# Designing a nanobody against a Marinobacter DUF2845 domain-containing protein

Target sequence: MNVTRATKVLASLTLLLTINPVMAAFRCGSALVSQGDWPLEVEERCGEPDYVATYPQTVVPGLGVVQTEEHWYYNRGPQSFIRRLVFRNGKLHREDSLGYGFYPDNAGPCTTGALQEGISEFEVVARCGQPLSRQVTWQVVTPGRAGLAHRSYPVPVEEWLYELSNTQFRRVITLRNGRVVDVESTKKPY

Starting nanobody: EVQLVESGGGLVQAGGSLRLSCAASGFTVSRKIMTWYRQAPGKEREWVAAIYSTGFTTYADSVKGRFTISRDNSKNTVYLQMNSLKPEDTAVYYCNVRLYSLAVGRVDYWGQGTQVTVSS

Folding the sequences together gives this model.
């Protein structure tokens, strides 16, 4: 009887050791990077990002101190997804696959209809250039299902002001966590 | 400081070949998207070819199958091999690297250009 219990304990321990290691690694071509890697190590393996969004440390009322966050974007051409590497507190935290990439001379049109929900801020800059004005606030998000014990976390919410055409109207592009969620029109003040 | 210097242009007969070079300094070519453009007299500058940091390449329809972009990382140099040249390929050819940032939007760095002339 004691041998059977010992065998089950060893099998359970072995199973626990086999389920962990691969989920923290992200591929950059033939190279791998892992959660917790330094930015220099990531750059050596993945190359320089095409675009960087930086969110400095700040204080959010009701949530407290939000640590520095940095998003690195890679355009790998129109037949691959744009990759986003998210750094928190100076360490690689996660990798996201976004929409398809683009040719160097054609990131897509800079029009209200073309700036659809889900387009990244990198794509907005590539299509539209520098905004006239930018505001950043923070929204608290409670992940997962209601009633589950999940930690709330802040995401940046941004409003970017553009003159997208030679019209009397400007556009306000709203981004949440680096992705377009709304595009509205506003009148020029003059 | 980012600098790009093109070379290898010249006069060539139709059907001939040339190889253009773009020597880069101030950054590593294998870490950036490198691009060739061209501008014929009286025309707008047009995109020709790109090589991505991954090594993937893309071409304008007018040059597909005739031109090949490549790089030599040990020399920090990008090449444009041009075969089966036509008189309409006559232009100044420019090497480019484009950077993106929120602070300045899009910034292009250009070389001085190298003249390619294709005679019939």
């Amino acid at each position: 009887m004691n041998v059977t219990r010992a065998t089950k304990v060893l099998a359970s321990l072995t199973l626990l050791l086999t389920i962990n290691p691969v989920m923290a690694a992200f591929r950059c071509g033939s190279a791998l990077v892992s959660q917790g890697d330094w930015p220099l190590e990531v750059e050596e393996r993945c190359g320089e990002p095409d675009y960087v969004a930086t969110y400095p440390q700040t204080v959010v009322p009701g949530l407290g101190v939000v640590q520095t966050e940095e998003h690195w974007y890679y355009n790998r051409g129109p037949q691959s997804f744009i990759r986003r590497l998210v750094f928190r507190n100076g360490k690689l935290h996660r990798e996201d696959s976004l929409g398809y990439g683009f040719y160097p001379d054609n990131a897509g049109p800079c029009t209200t209809g073309a700036l659809q929900e889900g387009i990244s801020e990198f794509e907005v800059v590539a299509r539209c250039g520098q905004p006239l004005s930018r505001q950043v606030t923070w929204q608290v998000v409670t992940p997962g299902r209601a009633g589950l014990a999940h930690r709330s976390y802040p995401v940046p919410v941004e409003e970017w002001l553009y003159e997208l055409s030679n019209t009397q109207f400007r556009r306000v592009i709203t981004l949440r966590n680096g992705r377009v969620v709304d595009v509205e029109s506003t009148k020029k003040p003059y | 400081e980012v600098q790009l210097v093109e070379s290898g242009g010249g006069l060539v007969q139709a059907g001939g070949s040339l190889r253009l070079s773009c020597a880069a300094s101030g950054f590593t070519v294998s870490r950036k998207i490198m691009t060739w453009y061209r501008q014929a007299p009286g025309k707008e500058r047009e995109w020709v070819a790109a090589i991505y940091s991954t090594g993937f390449t893309t071409y304008a329809d007018s040059v597909k199958g005739r031109f090949t972009i490549s790089r030599d990382n040990s020399k920090n140099t990008v090449y444009l091999q041009m075969n089966s040249l036509k008189p309409e390929d006559t232009a100044v050819y420019y090497c480019n690297v484009r950077l993106y940032s929120l602070a300045v939007g899009r910034v292009d760095y250009w070389g001085q250009g190298t003249q390619v002339t294709v005679s019939s």

The site on the target includes an acidic stretch from Glu43 to Asp50, neighbouring Tyr51, loops around Arg76 and Pro104, and a helix bearing Phe122 and Ala126. Numbering runs sequentially along each chain, without an antibody scheme. All structures and outcomes here are computed predictions, not measurements.

## Design 1: Ser101Gly

Problem: Binder Ser101, in CDR3, only grazes target Tyr51 and Val125. What happens without its side chain?

Solution: The mutation is predicted to be tolerated, but brings no clear gain and is not kept. Glycine grazes the same residues, suggesting that the serine side chain contributes little.

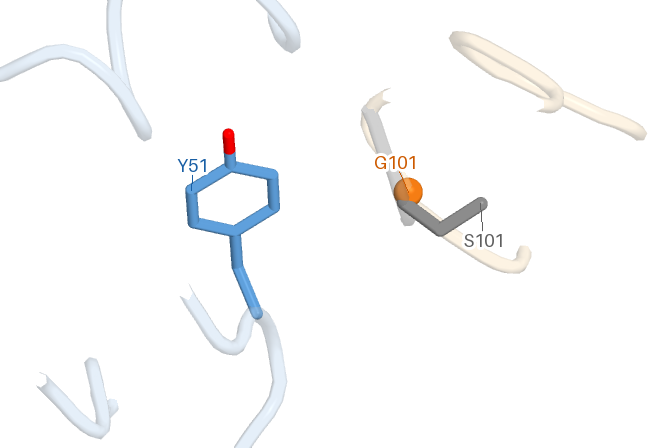
Ser101Gly near Tyr51, with the old side chain gray, the new residue orange and target residues blue. Here and below, any dashes link polar atoms that lie close in one sampled model; the text goes by what most predictions agree on, which may be fewer bonds.

## Design 2: Tyr100His

Problem: In CDR3, binder Tyr100 packs against target Tyr51, Phe122 and Ala126. Can histidine take its place?

Solution: The modelled interaction gets much weaker, and the mutation is dropped. The complex has no reliable placement, so new contacts are unknown. A smaller, more polar ring may fit this largely hydrophobic patch poorly.

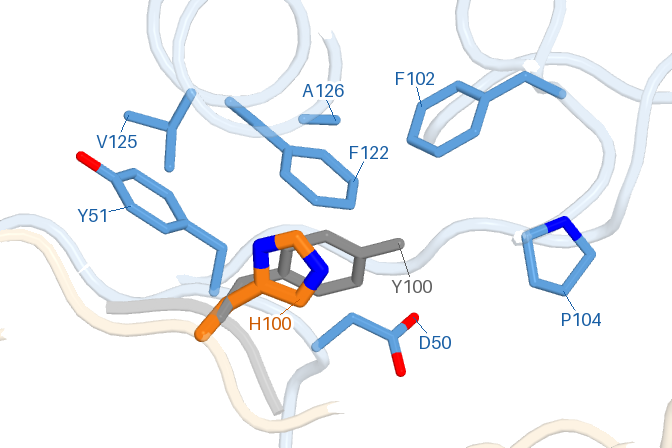
Tyr100His near target Tyr51, Phe122 and Ala126.

## Design 3: Tyr52Leu

Problem: Binder Tyr52, in CDR2, lies against target Arg76, Gly77 and Pro104 and hydrogen-bonds to the Phe102 backbone. How does leucine compare?

Solution: Predicted affinity is lower, so tyrosine stays. Leucine still meets Arg76 and Gly77 and reaches Tyr103, but loses Pro104 and the hydrogen bond. A broad aromatic side chain probably suits these loops better.

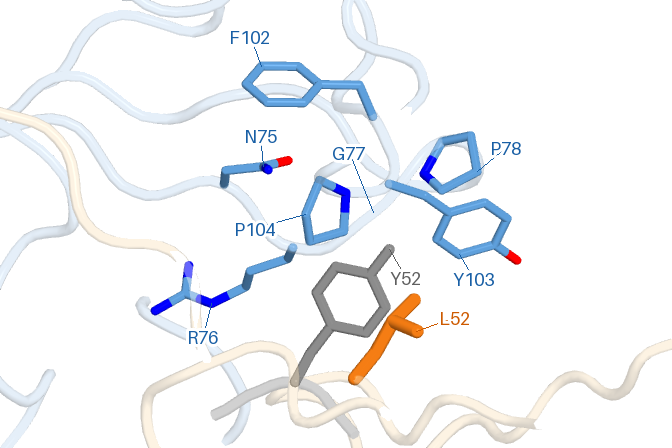
Tyr52Leu among target Arg76, Gly77, Phe102, Tyr103 and Pro104.

## Design 4: Tyr100Thr

Problem: What if threonine, small but hydroxyl-bearing, replaces binder Tyr100 against target Tyr51, Phe122 and Ala126?

Solution: This design scores far below the best design so far and is set aside. Its binding geometry is uncertain. Threonine is probably too short to span the patch.

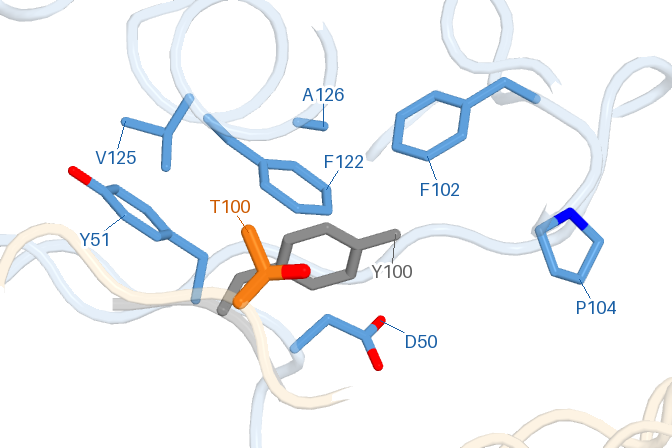
Tyr100Thr beside target Tyr51, Phe122 and Ala126.

## Design 5: Tyr100Glu

Problem: How does a negative charge fare where binder Tyr100 meets target Tyr51, Phe122 and Ala126?

Solution: Glutamate is predicted to be severely damaging and is discarded. No dependable complex emerges. Burying a carboxylate is generally costly, and target Asp50 nearby may add repulsion.

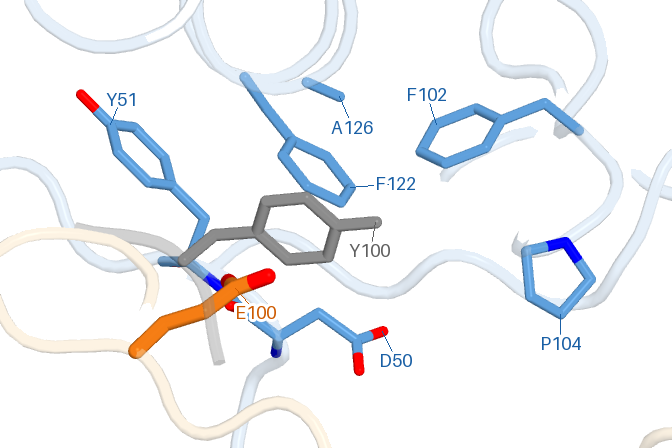
Tyr100Glu laid onto the earlier pose, near target Asp50, Tyr51 and Phe122.

## Design 6: Tyr100Arg

Problem: Arginine is long and positively charged. Can it replace binder Tyr100 on target Tyr51, Phe122 and Ala126?

Solution: This design is expected to be a much weaker binder and is not kept. Its placement is again unreliable. With both charges faring poorly, the patch seems to need tyrosine's particular shape and chemistry.

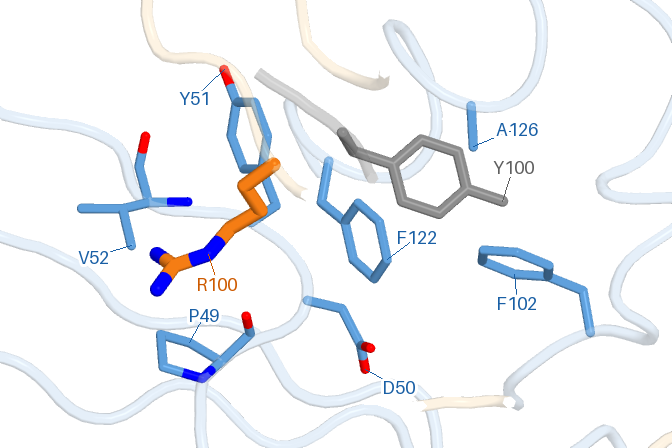
Tyr100Arg laid onto the earlier pose, near target Asp50, Tyr51 and Phe122.

## Design 7: Thr35Gln

Problem: Binder Thr35, in CDR1, makes only glancing contact with target Pro104. What does the longer glutamine do?

Solution: Predicted affinity is essentially unchanged, and the starting nanobody remains the best design so far. Gln35 packs against Pro104, while binder Arg106 loses its packing with target Ala126. The gain and loss may cancel.

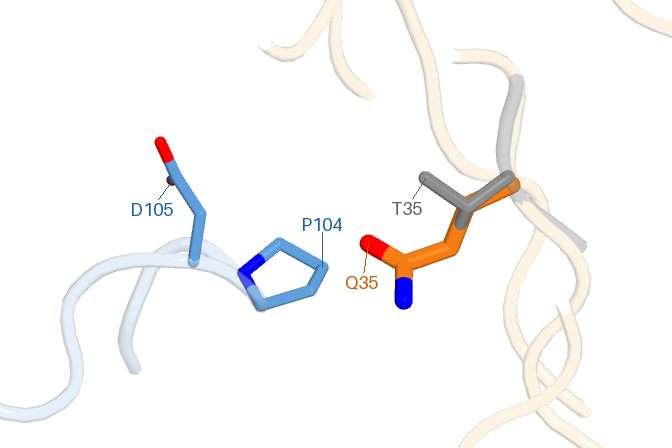
Thr35Gln beside target Pro104 and Asp105.

## Design 8: Phe56Gly

Problem: Binder Phe56, in CDR2, brushes target Arg76 and Gln79. What follows from removing its ring?

Solution: The modelled interaction gets stronger, making this the best design so far. Gly56 has no persistent contact with the target, so contacts do not explain the gain. Glycine may let CDR2 settle more comfortably.

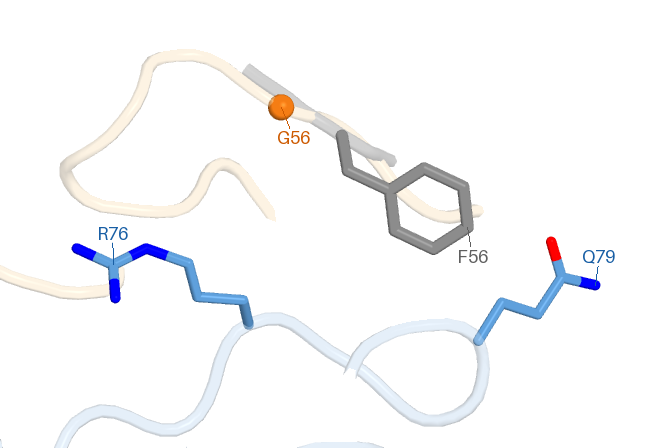
Phe56Gly near target Arg76 and Gln79.

## Design 9: Ala50Val

Problem: In the Phe56Gly design, binder Ala50 of CDR2 rests on target Pro104. How does the bulkier valine fare?

Solution: Valine is predicted to be advantageous and is carried forward with Gly56. It still packs against Pro104, plausibly covering the nonpolar ring more fully. Binder Tyr37 gains a hydrogen bond to target Asp105, although binder Trp47 loses contact there. Binder Ser53 now meets target Gly47 and hydrogen-bonds to the Glu48 backbone.

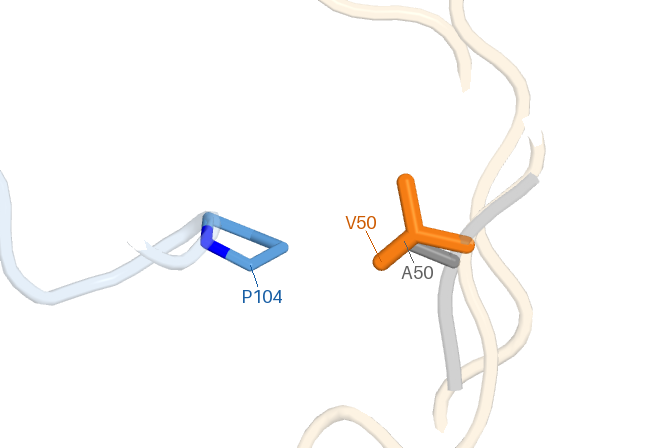
Ala50Val against target Pro104.

## Design 10: Lys32Asn

Problem: Binder Lys32, in CDR1, packs against target Glu48 and forms a salt bridge with it. Can asparagine serve instead?

Solution: Predicted affinity is far lower, so lysine stays. Asn32 hardly reaches Glu48, and binder Arg31 and Ser53 lose packing with target Glu43 and Gly47, respectively. Lysine's length and charge probably anchor this edge of the interface.

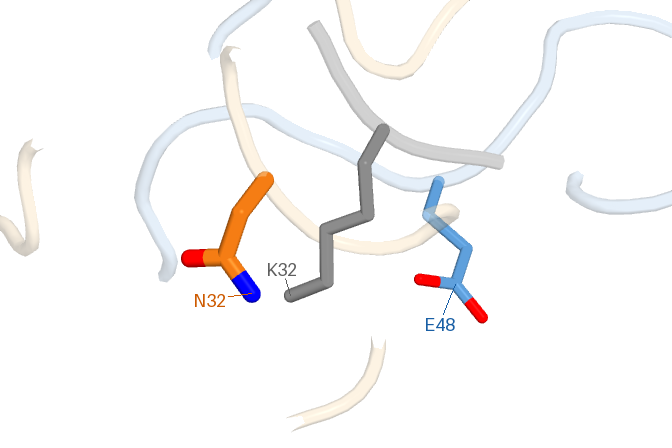
Lys32Asn beside target Glu48.

## Design 11: Tyr100Phe

Problem: Binder Tyr100 lies against target Tyr51, Phe122 and Ala126. What happens when only its hydroxyl is removed?

Solution: The design scores far below the best design so far and is dropped. Phenylalanine keeps those contacts and adds target Phe102, so lost packing does not explain the result. The hydroxyl appears to matter, although no hydrogen-bond partner is evident.

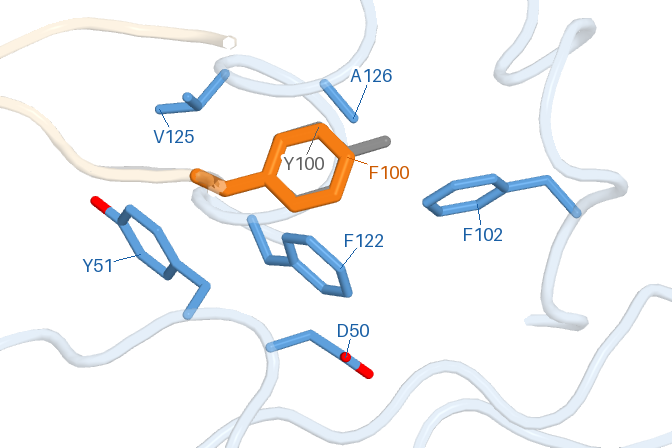
Tyr100Phe among target Tyr51, Phe102, Phe122 and Ala126.

## Design 12: Tyr100Asn

Problem: Can asparagine's polar amide stand in for binder Tyr100 against target Tyr51, Phe122 and Ala126?

Solution: The modelled interaction gets far weaker, and tyrosine is retained. The complex cannot be placed with confidence. Taken together, the substitutions suggest that this position needs both the ring and its hydroxyl.

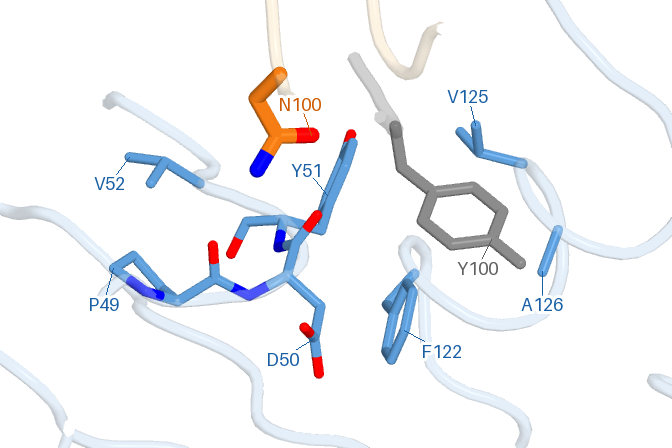
Tyr100Asn laid onto the earlier pose, near target Tyr51, Phe122 and Ala126.

## Design 13: Tyr52Thr

Problem: In the best design so far, binder Tyr52 packs along target Asn75, Arg76 and Gly77. How does threonine compare?

Solution: This design is expected to be a weaker binder and is not kept. Thr52 packs only against Arg76, and CDR1 contacts shift, with binder Lys32 losing its packing on target Glu48. The short side chain probably covers too little of the Arg76 loop.

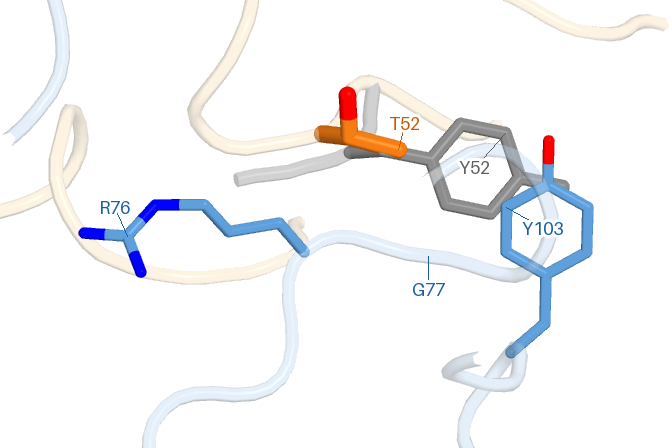
Tyr52Thr near target Arg76, Gly77 and Tyr103, with the old binder laid onto the new pose.

## Design 14: Tyr52Leu, with Val50 and Gly56

Problem: With Val50 and Gly56 present, can leucine replace binder Tyr52 along target Asn75, Arg76 and Gly77?

Solution: The mutation is again predicted to be damaging, and is dropped. Leu52 meets target Gly77 and Tyr103, while binder Arg31 trades its bonds with target Glu43 and Glu48 for contacts from Arg45 to Gly47. Tyrosine may help hold the whole binder in position.

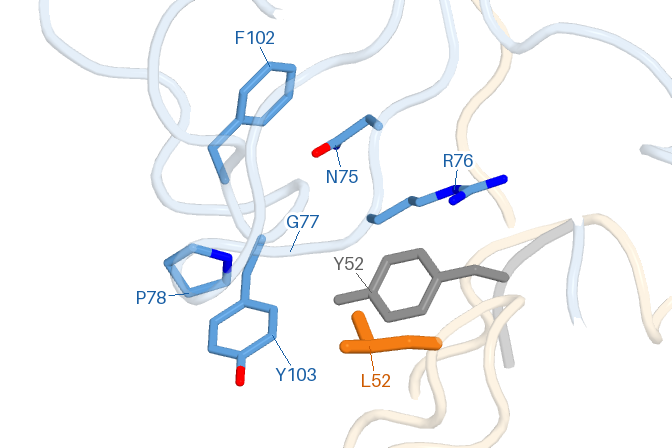
Tyr52Leu among target Asn75, Arg76, Gly77 and Tyr103.

## Design 15: Arg31Lys

Problem: Binder Arg31, in CDR1, packs against target Glu43 and Glu48, with a salt bridge to the former and a backbone-to-backbone hydrogen bond to the latter. What does lysine do here?

Solution: It scores level with the best design so far, so arginine stays. Lysine keeps the packing and backbone bond but lacks the salt bridge, which therefore seems dispensable while a positive charge remains.

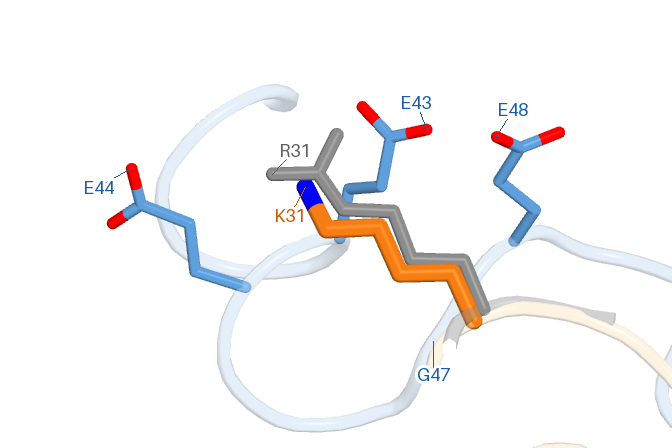
Arg31Lys near target Glu43 and Glu48.

## Design 16: Thr58Ser

Problem: Binder Thr58, in CDR2, sits against target Tyr103. What is the effect of removing its methyl group?

Solution: Predicted affinity is higher, and the mutation is kept. Ser58 still packs against Tyr103, and binder Thr35 now packs against target Pro104. The smaller side chain may let this loop sit closer.

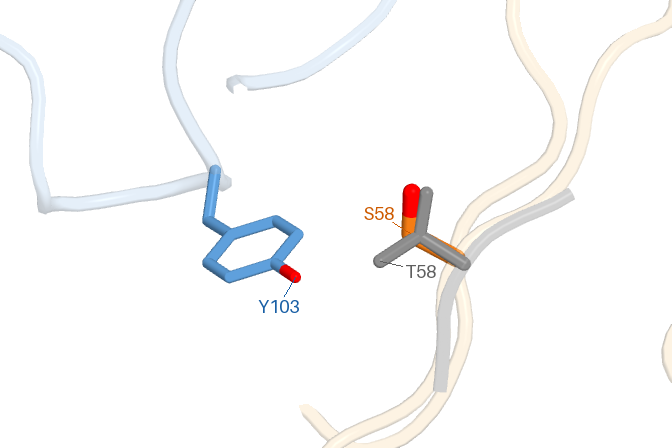
Thr58Ser against target Tyr103.

## The resulting nanobody

The best design overall combines Ala50Val, Phe56Gly and Thr58Ser. It is expected to be a much stronger binder than the starting nanobody, and its interface is predicted with confidence.

Final sequence: EVQLVESGGGLVQAGGSLRLSCAASGFTVSRKIMTWYRQAPGKEREWVAVIYSTGGTSYADSVKGRFTISRDNSKNTVYLQMNSLKPEDTAVYYCNVRLYSLAVGRVDYWGQGTQVTVSS

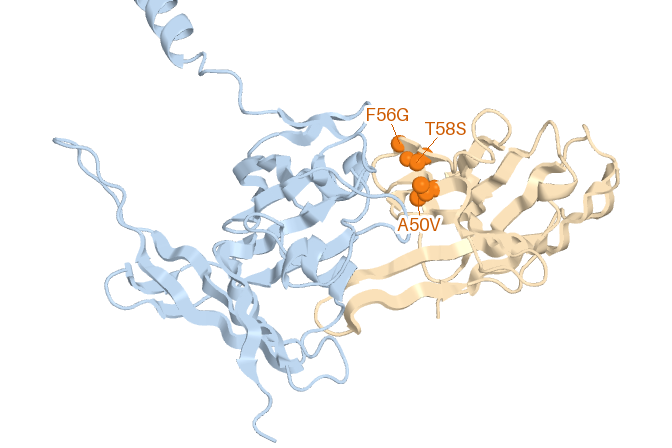
The final complex, with the target pale blue, the binder pale orange and side chains that differ from the start as orange spheres.

## What this target wants from a binder

The predictions favor tyrosine at binder position 100, against target Tyr51, Phe122 and Ala126, and at position 52, along the Arg76 loop. They also favor a long, positive side chain at position 32 to pair with target Glu48. Arginine and lysine serve about equally at position 31.

In CDR2, the predicted preferences are valine at 50 against target Pro104, glycine at 56, and serine at 58 against target Tyr103. In the final model, binder Tyr37, Arg98 and Arg106 also engage target Asp105, and binder Leu102 packs against target Pro131, Arg134 and Trp160, but these binder positions are untested.

The predictions argue against replacing Tyr100, even with phenylalanine, shrinking Tyr52 to leucine or threonine, or exchanging Lys32 for a short, neutral residue such as asparagine.